Substitutions in an antibody Fv modelled against a bacterial DUF7662 domain

The starting design is an antibody Fv that lies across the helices and C-terminal tail of its target, a bacterial DUF7662 domain-containing protein. All structures and binding outcomes here are computed, with no affinity measurements behind them.

Target: MTSGGRLQERRSLKYIRLAAYLAKQPSDVTRLSMSFPEFEAILGETLPENARFPSWWRNDPRKMHSRAWLTAGWETEGMVGEGERVDFVRRSDGDI

Starting design: VH: EVKLLESGPGLVAPSESLSITCTISGFSITSYAVSWIRQPPGKGLEWLGVIYGRGRTAFNSLFKSRLSITRDNSKSQVFLEMDSLQTDDTAMYYCAKLQGLIFLDYWGQGTSVTVSS VL: EIVMTQSPKFMSTSIGDRVNITCKATQNVFFLLTWYQQKPGQSPQALIFLILVRHTGVPARFTGSGSGTDFTLTINNVKSEDLADYFCLQTEQLPYTFGSGTKLEIK

Predicted complex (target, then binder):
Amino acid sequence: MTSGGRLQERRSLKYIRLAAYLAKQPSDVTRLSMSFPEFEAILGETLPENARFPSWWRNDPRKMHSRAWLTAGWETEGMVGEGERVDFVRRSDGDI
Amino acid sequence: EVKLLESGPGLVAPSESLSITCTISGFSITSYAVSWIRQPPGKGLEWLGVIYGRGRTAFNSLFKSRLSITRDNSKSQVFLEMDSLQTDDTAMYYCAKLQGLIFLDYWGQGTSVTVSS
Amino acid sequence: EIVMTQSPKFMSTSIGDRVNITCKATQNVFFLLTWYQQKPGQSPQALIFLILVRHTGVPARFTGSGSGTDFTLTINNVKSEDLADYFCLQTEQLPYTFGSGTKLEIK
């Protein structure tokens, strides 16, 4: 049984899935490229409307989606390919 | 295959210094942080500090004045130094790989350090 | 620092039982909560990270739940090899802190 914070737990689950996917990448993989459908498959839901804008993909630890990839040890290089792919690089430092 | 192996002095006299080496293979210490943790006999775990991939360190404030963490990238080794040991510093000492900022995914087997006259 | 308090400290159970071990944080640790198993004479091994994600090779009978400050490790269908100490770890802020620990014995 989950304890208190069930609504917060549901809001966090998609970003847990993202963090887990990135954290499980082999140590010799230093770059990833993902399409929006691939990203949505990892999250288990569609991306929000704001994800079409480059600012959503900035490495900002105040945003939960960005915190997920940052805590997993990755950074985005932003949207590429006419705005429907995102490139990630492995961070060299574990700080947020 | 990720492997961490601690090597230390075993027995240390009170007030002396401790030096432990963590020898690493299977990942780059310039890409992943390495933490030090200790476990006194029959007790819980205490996180001591970390060295990040770019070489920055951070320490548990309870031990900060007595600890130093350094490394030799060419040998893939991380070093823990602790000063002014007392009997309550007796513990199993571990190094562990930090996966992102999420968890310690691989641990060494530990090295036992006993502080006794 | 964030204090992680586990309950119970000691539990004796039978093979086949379901066991719940709880971990409570003094501050919100978001999803940065990991469960470890330490069998006698061994170093700790990760069981579950990010509250609920099983680490590689961990049997499905181990599950994690909770959020924020309250977390639970559940062991379904306990087996003799589950004899161990169990503890949580928070990695939300430095210093990282481990839970107080739970010793599980099998009757």
């Amino acid at each position: 049984m989950t304890s208190g914070g069930r609504l917060q737990e549901r809001r966090s689950l998609k970003y847990i899935r993202l963090a887990a996917y990135l954290a499980k990448q082999p140590s010799d993989v230093t770059r990833l490229s993902m399409s929006f459908p691939e990203f949505e498959a990892i999250l288990g839901e569609t991306l929000p409307e704001n994800a079409r804008f480059p600012s959503w993909w900035r490495n900002d630890p105040r945003k939960m989606h960005s915190r997920a990839w940052l805590t997993a040890g990755w950074e985005t290089e932003g949207m590429v390919g006419e705005g429907e792919r995102v490139d990630f690089v492995r961070r060299s430092d574990g700080d947020i | 295959e990720v492997k961490l192996l601690e090597s230390g002095p075993g027995l240390v006299a009170p007030s002396e210094s401790l030096s432990i080496t963590c020898t690493i293979s299977g990942f780059s210490i310039t890409s992943y942080a390495v933490s030090w943790i200790r476990q006194p006999p029959g007790k819980g775990l205490e996180w001591l500090g970390v060295i990040y991939g770019r070489g920055r360190t951070a320490f548990n404030s309870l031990f900060k004045s007595r600890l130093s963490i350094t490394r030799d990238n060419s040998k893939s080794q991380v070093f823990l130094e602790m000063d002014s040991l007392q009997t309550d510093d007796t513990a199993m000492y571990y190094c562990a790989k930090l996966q992102g900022l999420i968890f310690l995914d691989y641990w060494g087997q530990g090295t036992s350090v006993t502080v006794s006259s | 620092e964030i204090v992680m308090t586990q309950s119970p400290k000691f539990m004796s159970t039978s093979i086949g039982d379901r066991v719940n071990i709880t971990c409570k944080a003094t501050q919100n640790v978001f999803f940065l909560l990991t469960w470890y198993q330490q069998k006698p004479g061994q170093s700790p091994q990760a069981l579950i990270f990010l509250i609920l994600v099983r680490h590689t090779g961990v049997p499905a009978r181990f599950t994690g739940s909770g959020s924020g400050t309250d977390f639970t490790l559940t062991i379904n269908n306990v087996k003799s090899e589950d004899l161990a100490d169990y503890f949580c770890l928070q990695t939300e802020q430095l210093p990282y802190t481990f839970g107080s620990g739970t010793k599980l014995e099998i009757k």

Numbering is sequential along each chain. Binder residues are marked heavy or light, and unmarked residues belong to the target.

Light F31, L50, L52 and V53 cover a hydrophobic helical patch formed by I16, A19, A20 and M64, while light E92 makes a salt bridge with R67. Heavy L101 and I102, in CDR-H3, sit by T71 and A72. Heavy CDR-H2 meets the tail, pairing heavy R54 with D93 and heavy R56 with D95. Each variant is made from and compared with the reference, the best design so far.

1. What does light L50S do in CDR-L2? Result: The variant is a much poorer predicted binder. Leucine rests on A19 and A20, whereas serine only grazes I16. Alanines offer a flat, nonpolar surface, and a short polar side chain probably leaves it uncovered. The starting design remains the reference.

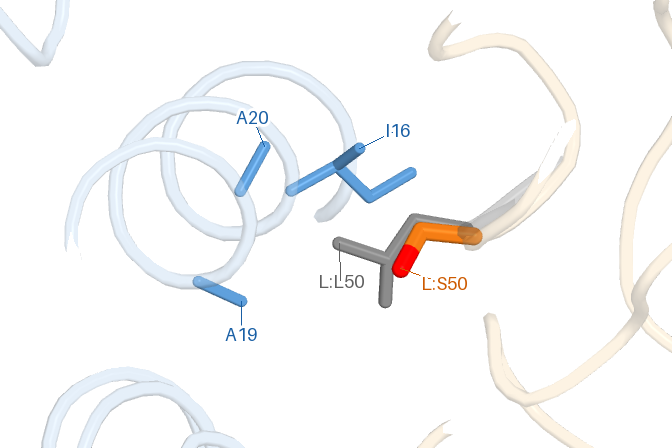
Light L50S beside I16, A19 and A20, with the old side chain gray, the new one orange and target residues blue. Here and below, any dashes link polar atoms that lie close in one sampled model; the text follows the consensus of the predictions, so the two can differ.

2. How does heavy Y52F/light F49M, in CDR-H2 and the light framework, compare? Result: The pair gives a better predicted binder. Heavy 52 loses its hydroxyl and shifts its packing from G94 to D95. At light 49, phenylalanine hardly reaches K24, but methionine lies against it, perhaps because a flexible side chain can follow lysine's hydrocarbon stem. This variant cannot apportion the credit, and both substitutions enter the reference.

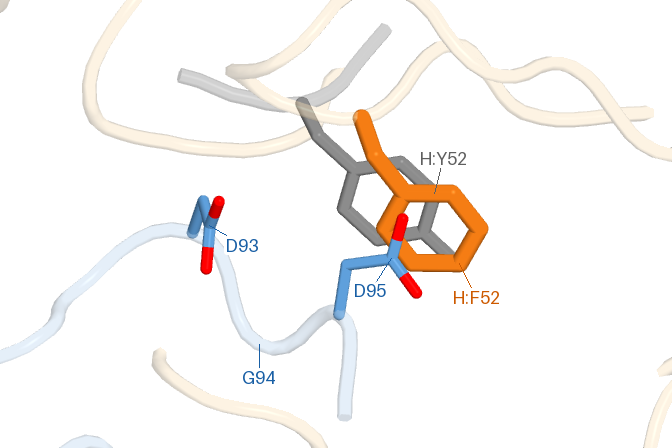
Heavy Y52F beside D93, G94 and D95.

3. What follows from heavy G53Q in CDR-H2? Result: Predicted binding is about the same. Glycine only brushes D93, while glutamine packs on S92 and hydrogen-bonds to the G94 backbone. A backbone hydrogen bond between heavy S31 and D93 disappears, so the new contacts may simply replace old ones. Glycine stays.

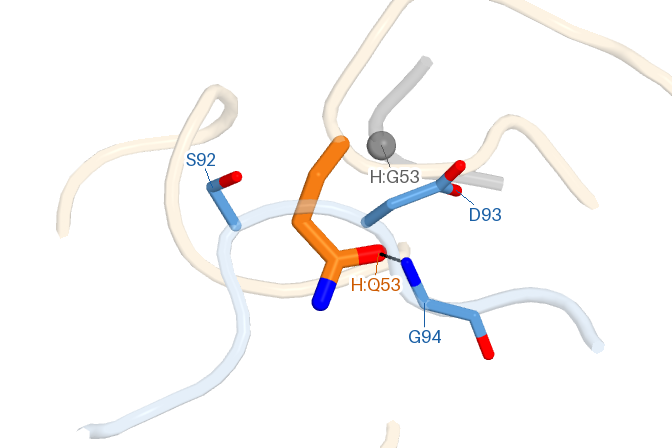
Heavy G53Q beside S92, D93 and G94.

4. How does heavy L101R fare in CDR-H3? Result: It makes a better predicted binder. Arginine keeps leucine's backbone hydrogen bond with T71 and its packing on G94 and I96, although it brings a positive charge near R67. Elsewhere, heavy G53 and R54 gain hydrogen bonds to the tail as heavy S31 loses its own. A polar side chain may suit this spot beside the charged tail, but the contacts offer no clear explanation. Heavy R101 joins the reference.

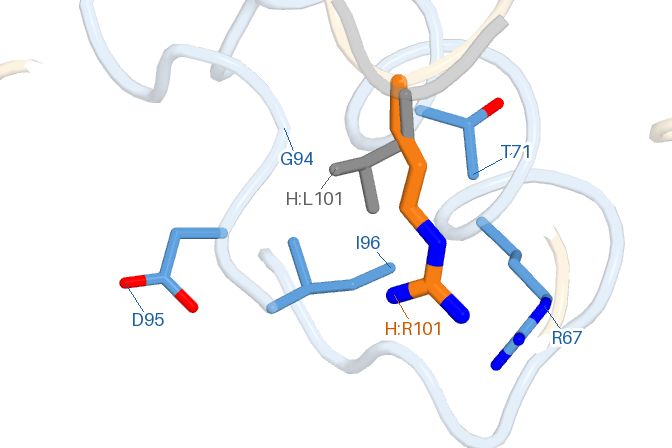
Heavy L101R beside R67, T71, G94 and I96.

5. What is the effect of heavy Y32W in CDR-H1? Result: The variant is a comparable predicted binder. Tyrosine only skims S27, R90 and D93, whereas the larger tryptophan packs on S27, R90 and S92. Heavy R54 loses its hydrogen bond to the R91 backbone, which may offset any benefit from covering this polar surface. The reference keeps tyrosine.

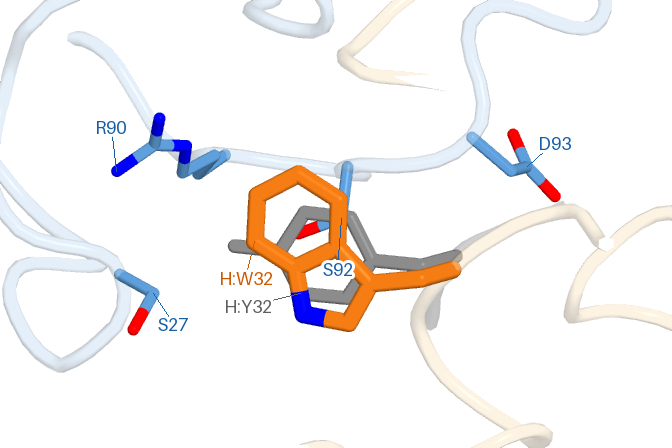
Heavy Y32W beside S27, R90, S92 and D93.

6. What happens with heavy R101N? Result: Predicted binding barely moves. Asparagine retains the backbone hydrogen bond with T71, packs on T71, G94 and I96, and removes the like charge near R67. Arginine's charge and length therefore seem dispensable, and the polarity the two residues share may be what sets them apart from leucine. Arginine stays.

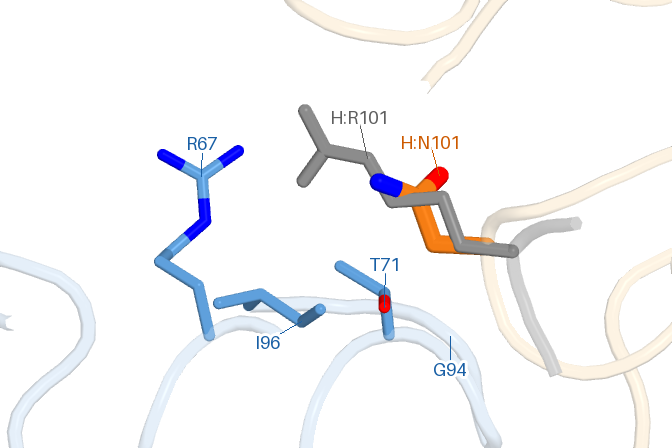
Heavy R101N beside R67, T71, G94 and I96.

7. How does light L32Q in CDR-L1 compare? Result: This is neither a better nor a poorer predicted binder. Both side chains pack on T71, and glutamine adds a hydrogen bond to R67. That bond may only repay the cost of taking a polar amide out of water. The reference is unchanged.

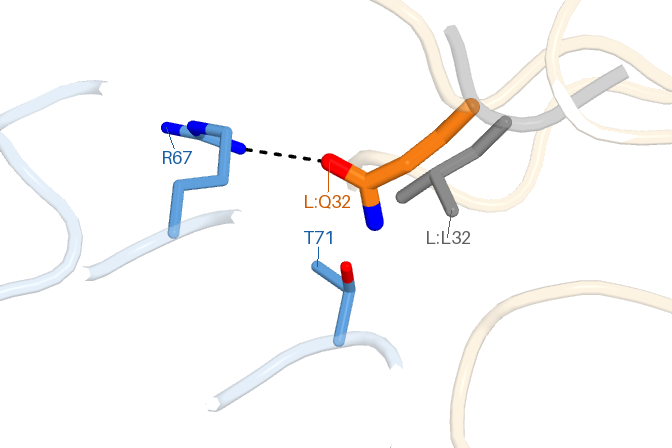
Light L32Q beside R67 and T71.

8. What comes of heavy R101Y/light E92L, one substitution in each CDR3? Result: Together they give a much poorer predicted binder. Tyrosine keeps the backbone bond with T71, extends to G73 and R91, and hydrogen-bonds to the D93 and G94 backbones, while heavy F52 loses its packing on D93 and D95. Leucine at light 92 cannot form glutamate's salt bridge and scarcely meets R67. The lost charge pair and a displaced tail are both plausible causes, and neither substitution is tested alone. Both are dropped.

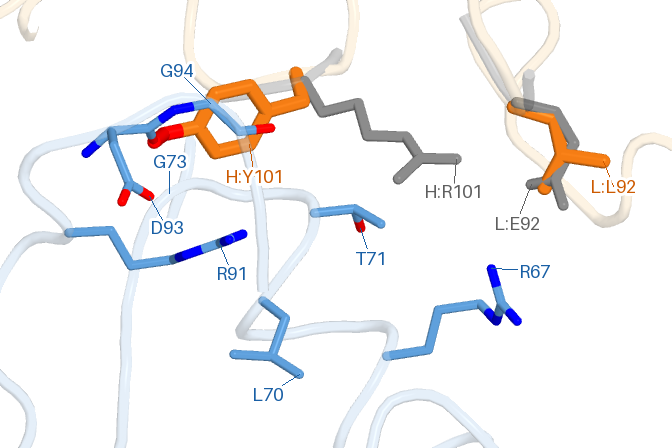
Heavy R101Y/light E92L beside R67, T71, G73, R91, D93 and G94.

9. How does heavy Y32V/light L32F, one substitution in each CDR1, fare? Result: A much poorer predicted binder emerges. Valine trades tyrosine's faint contacts for a slight touch on S92, and phenylalanine adds packing on R67 to leucine's contact with T71. Heavy R54 loses its bond to the R91 backbone, but that also happens in variants with unchanged predicted binding. The contacts explain neither the size of the drop nor which substitution causes it. Neither is kept.

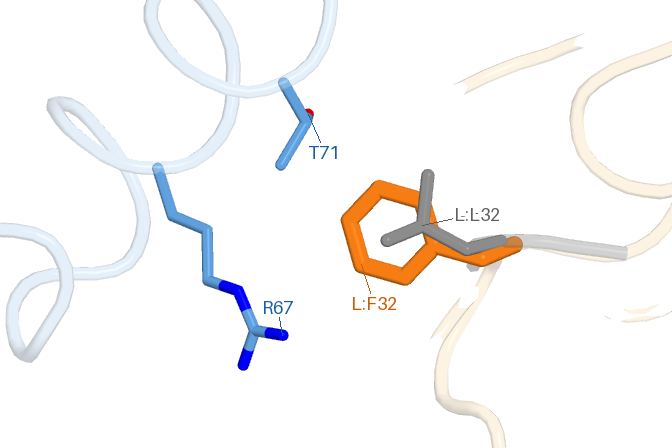
Light L32F beside R67 and T71.

10. What does light F31S do in CDR-L1? Result: The variant is a similar predicted binder. Phenylalanine spans Y15, I16, M64 and A68, while serine reaches only I16. Light R54 gains a backbone hydrogen bond to K24, yet it is unclear why so much hydrophobic packing can be spared. Phenylalanine remains in the reference.

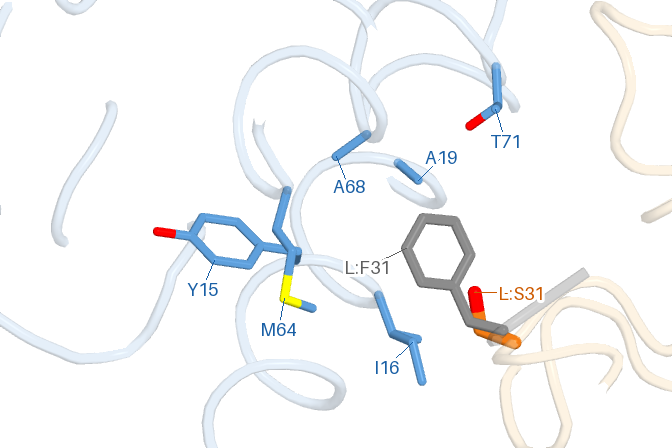
Light F31S beside Y15, I16, M64 and A68.

11. What follows from light L52I in CDR-L2? Result: Predicted binding holds roughly level. Leucine packs on L13 and I16, and isoleucine on I16 alone. Either hydrophobic shape apparently serves, with the L13 contact adding little. Leucine stays.

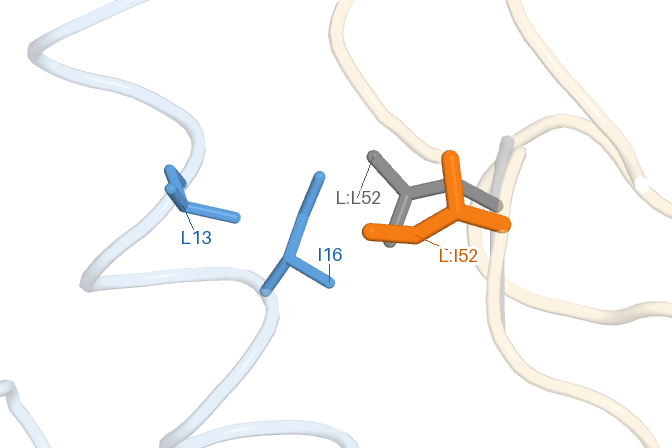
Light L52I beside L13 and I16.

12. What is the effect of heavy G100N in CDR-H3? Result: It yields a much poorer predicted binder. Glycine sits in light contact with T71, A72, G73, D93 and G94, between helix and tail. Asparagine packs on A72, and neighbouring heavy R101 loses its backbone hydrogen bond with T71. The added side chain probably crowds the gap or disfavors a backbone shape that glycine allows. Glycine is retained.

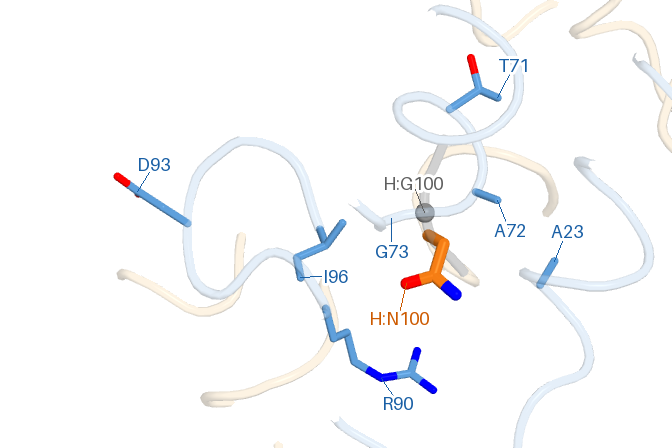
Heavy G100N beside T71, A72, G73 and D93.

13. How does heavy I102L in CDR-H3 compare? Result: The variant is a better predicted binder. Both isomers pack on T71 and A72. Farther off, heavy F52 gains packing on G94, and heavy R54 gains a salt bridge and a backbone hydrogen bond with D93. Moving the branch point away from the backbone may let the loop settle and improve the hold on the tail, though the local contacts show no difference. Heavy L102 enters the reference.

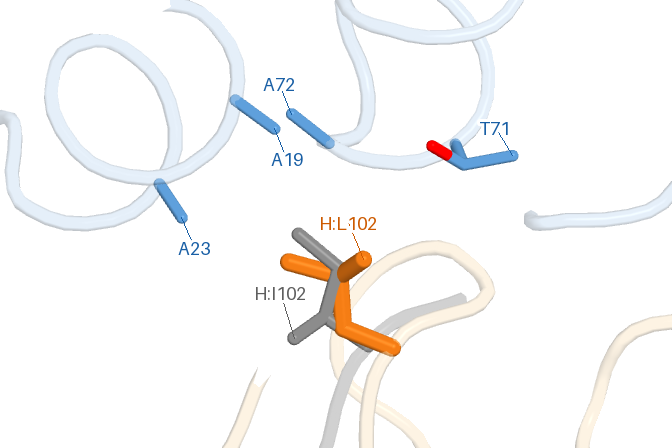
Heavy I102L beside T71 and A72.

14. What happens with heavy F52Y, which restores the original residue? Result: The two are about equal as predicted binders. Either ring packs on D93, G94 and D95, so the hydroxyl seems unimportant here. This points to light F49M as the likelier source of the gain in variant 2, although the background has since changed. Phenylalanine stays.

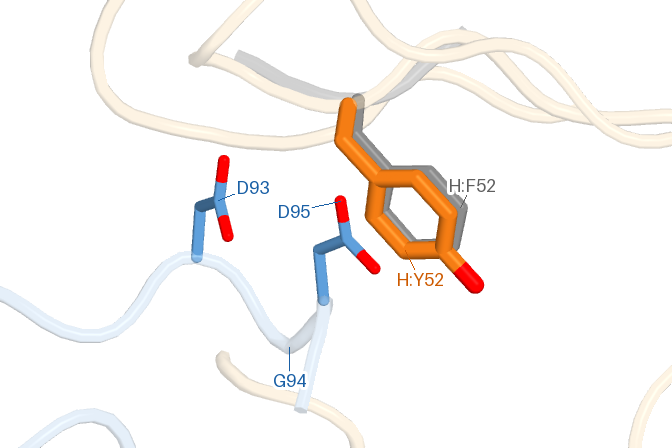
Heavy F52Y beside D93, G94 and D95.

15. What comes of heavy R56H in CDR-H2? Result: Predicted binding is essentially unchanged. Both residues pack on D95, with histidine offering a hydrogen bond in place of arginine's salt bridge. A polar partner appears sufficient, perhaps because heavy R54 already supplies positive charge near the acidic tail. The reference keeps arginine.

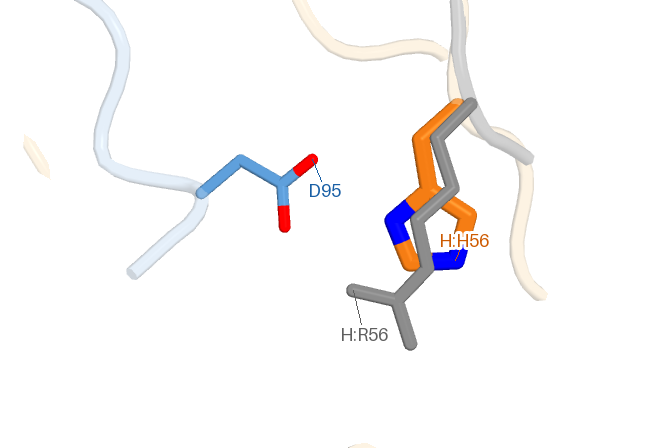
Heavy R56H beside D95.

The best design overall is variant 13, which carries heavy Y52F/L101R/I102L and light F49M. It is a much better predicted binder than the starting design, and its interface is modelled with confidence.

Final design: VH: EVKLLESGPGLVAPSESLSITCTISGFSITSYAVSWIRQPPGKGLEWLGVIFGRGRTAFNSLFKSRLSITRDNSKSQVFLEMDSLQTDDTAMYYCAKLQGRLFLDYWGQGTSVTVSS VL: EIVMTQSPKFMSTSIGDRVNITCKATQNVFFLLTWYQQKPGQSPQALIMLILVRHTGVPARFTGSGSGTDFTLTINNVKSEDLADYFCLQTEQLPYTFGSGTKLEIK

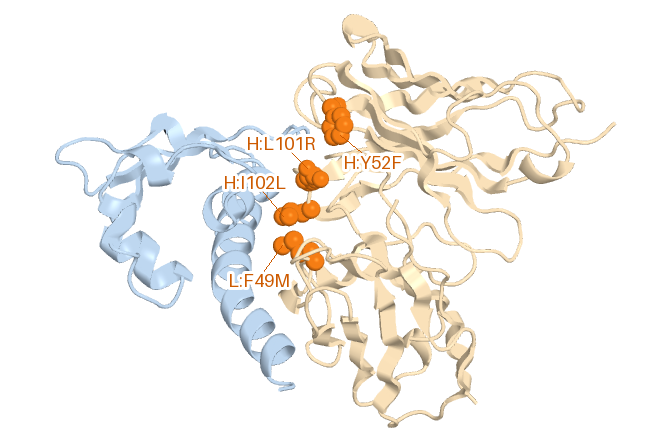
The final complex, with the target pale blue, the binder pale orange and side chains that differ from the start as orange spheres.

On this target, the predictions favor hydrophobic cover for A19 and A20, supplied by leucine at light 50, and probably methionine at light 49 against K24. Around T71 and A72, they favor glycine at heavy 100, arginine or asparagine at heavy 101 with its backbone bonded to T71, and leucine over isoleucine at heavy 102. Along the tail, heavy 52 takes either phenylalanine or tyrosine, and heavy 56 either arginine or histidine. Heavy R54 and light E92 provide charge partners for the tail aspartates and R67, though neither is tested alone.

The predictions argue against serine at light 50, asparagine at heavy 100, and the pairs heavy R101Y/light E92L and heavy Y32V/light L32F. They give no reward for the extra contacts of heavy W32, heavy Q53 or light Q32, and they tolerate serine at light 31, so fit at a few sensitive positions appears to matter more than added contact.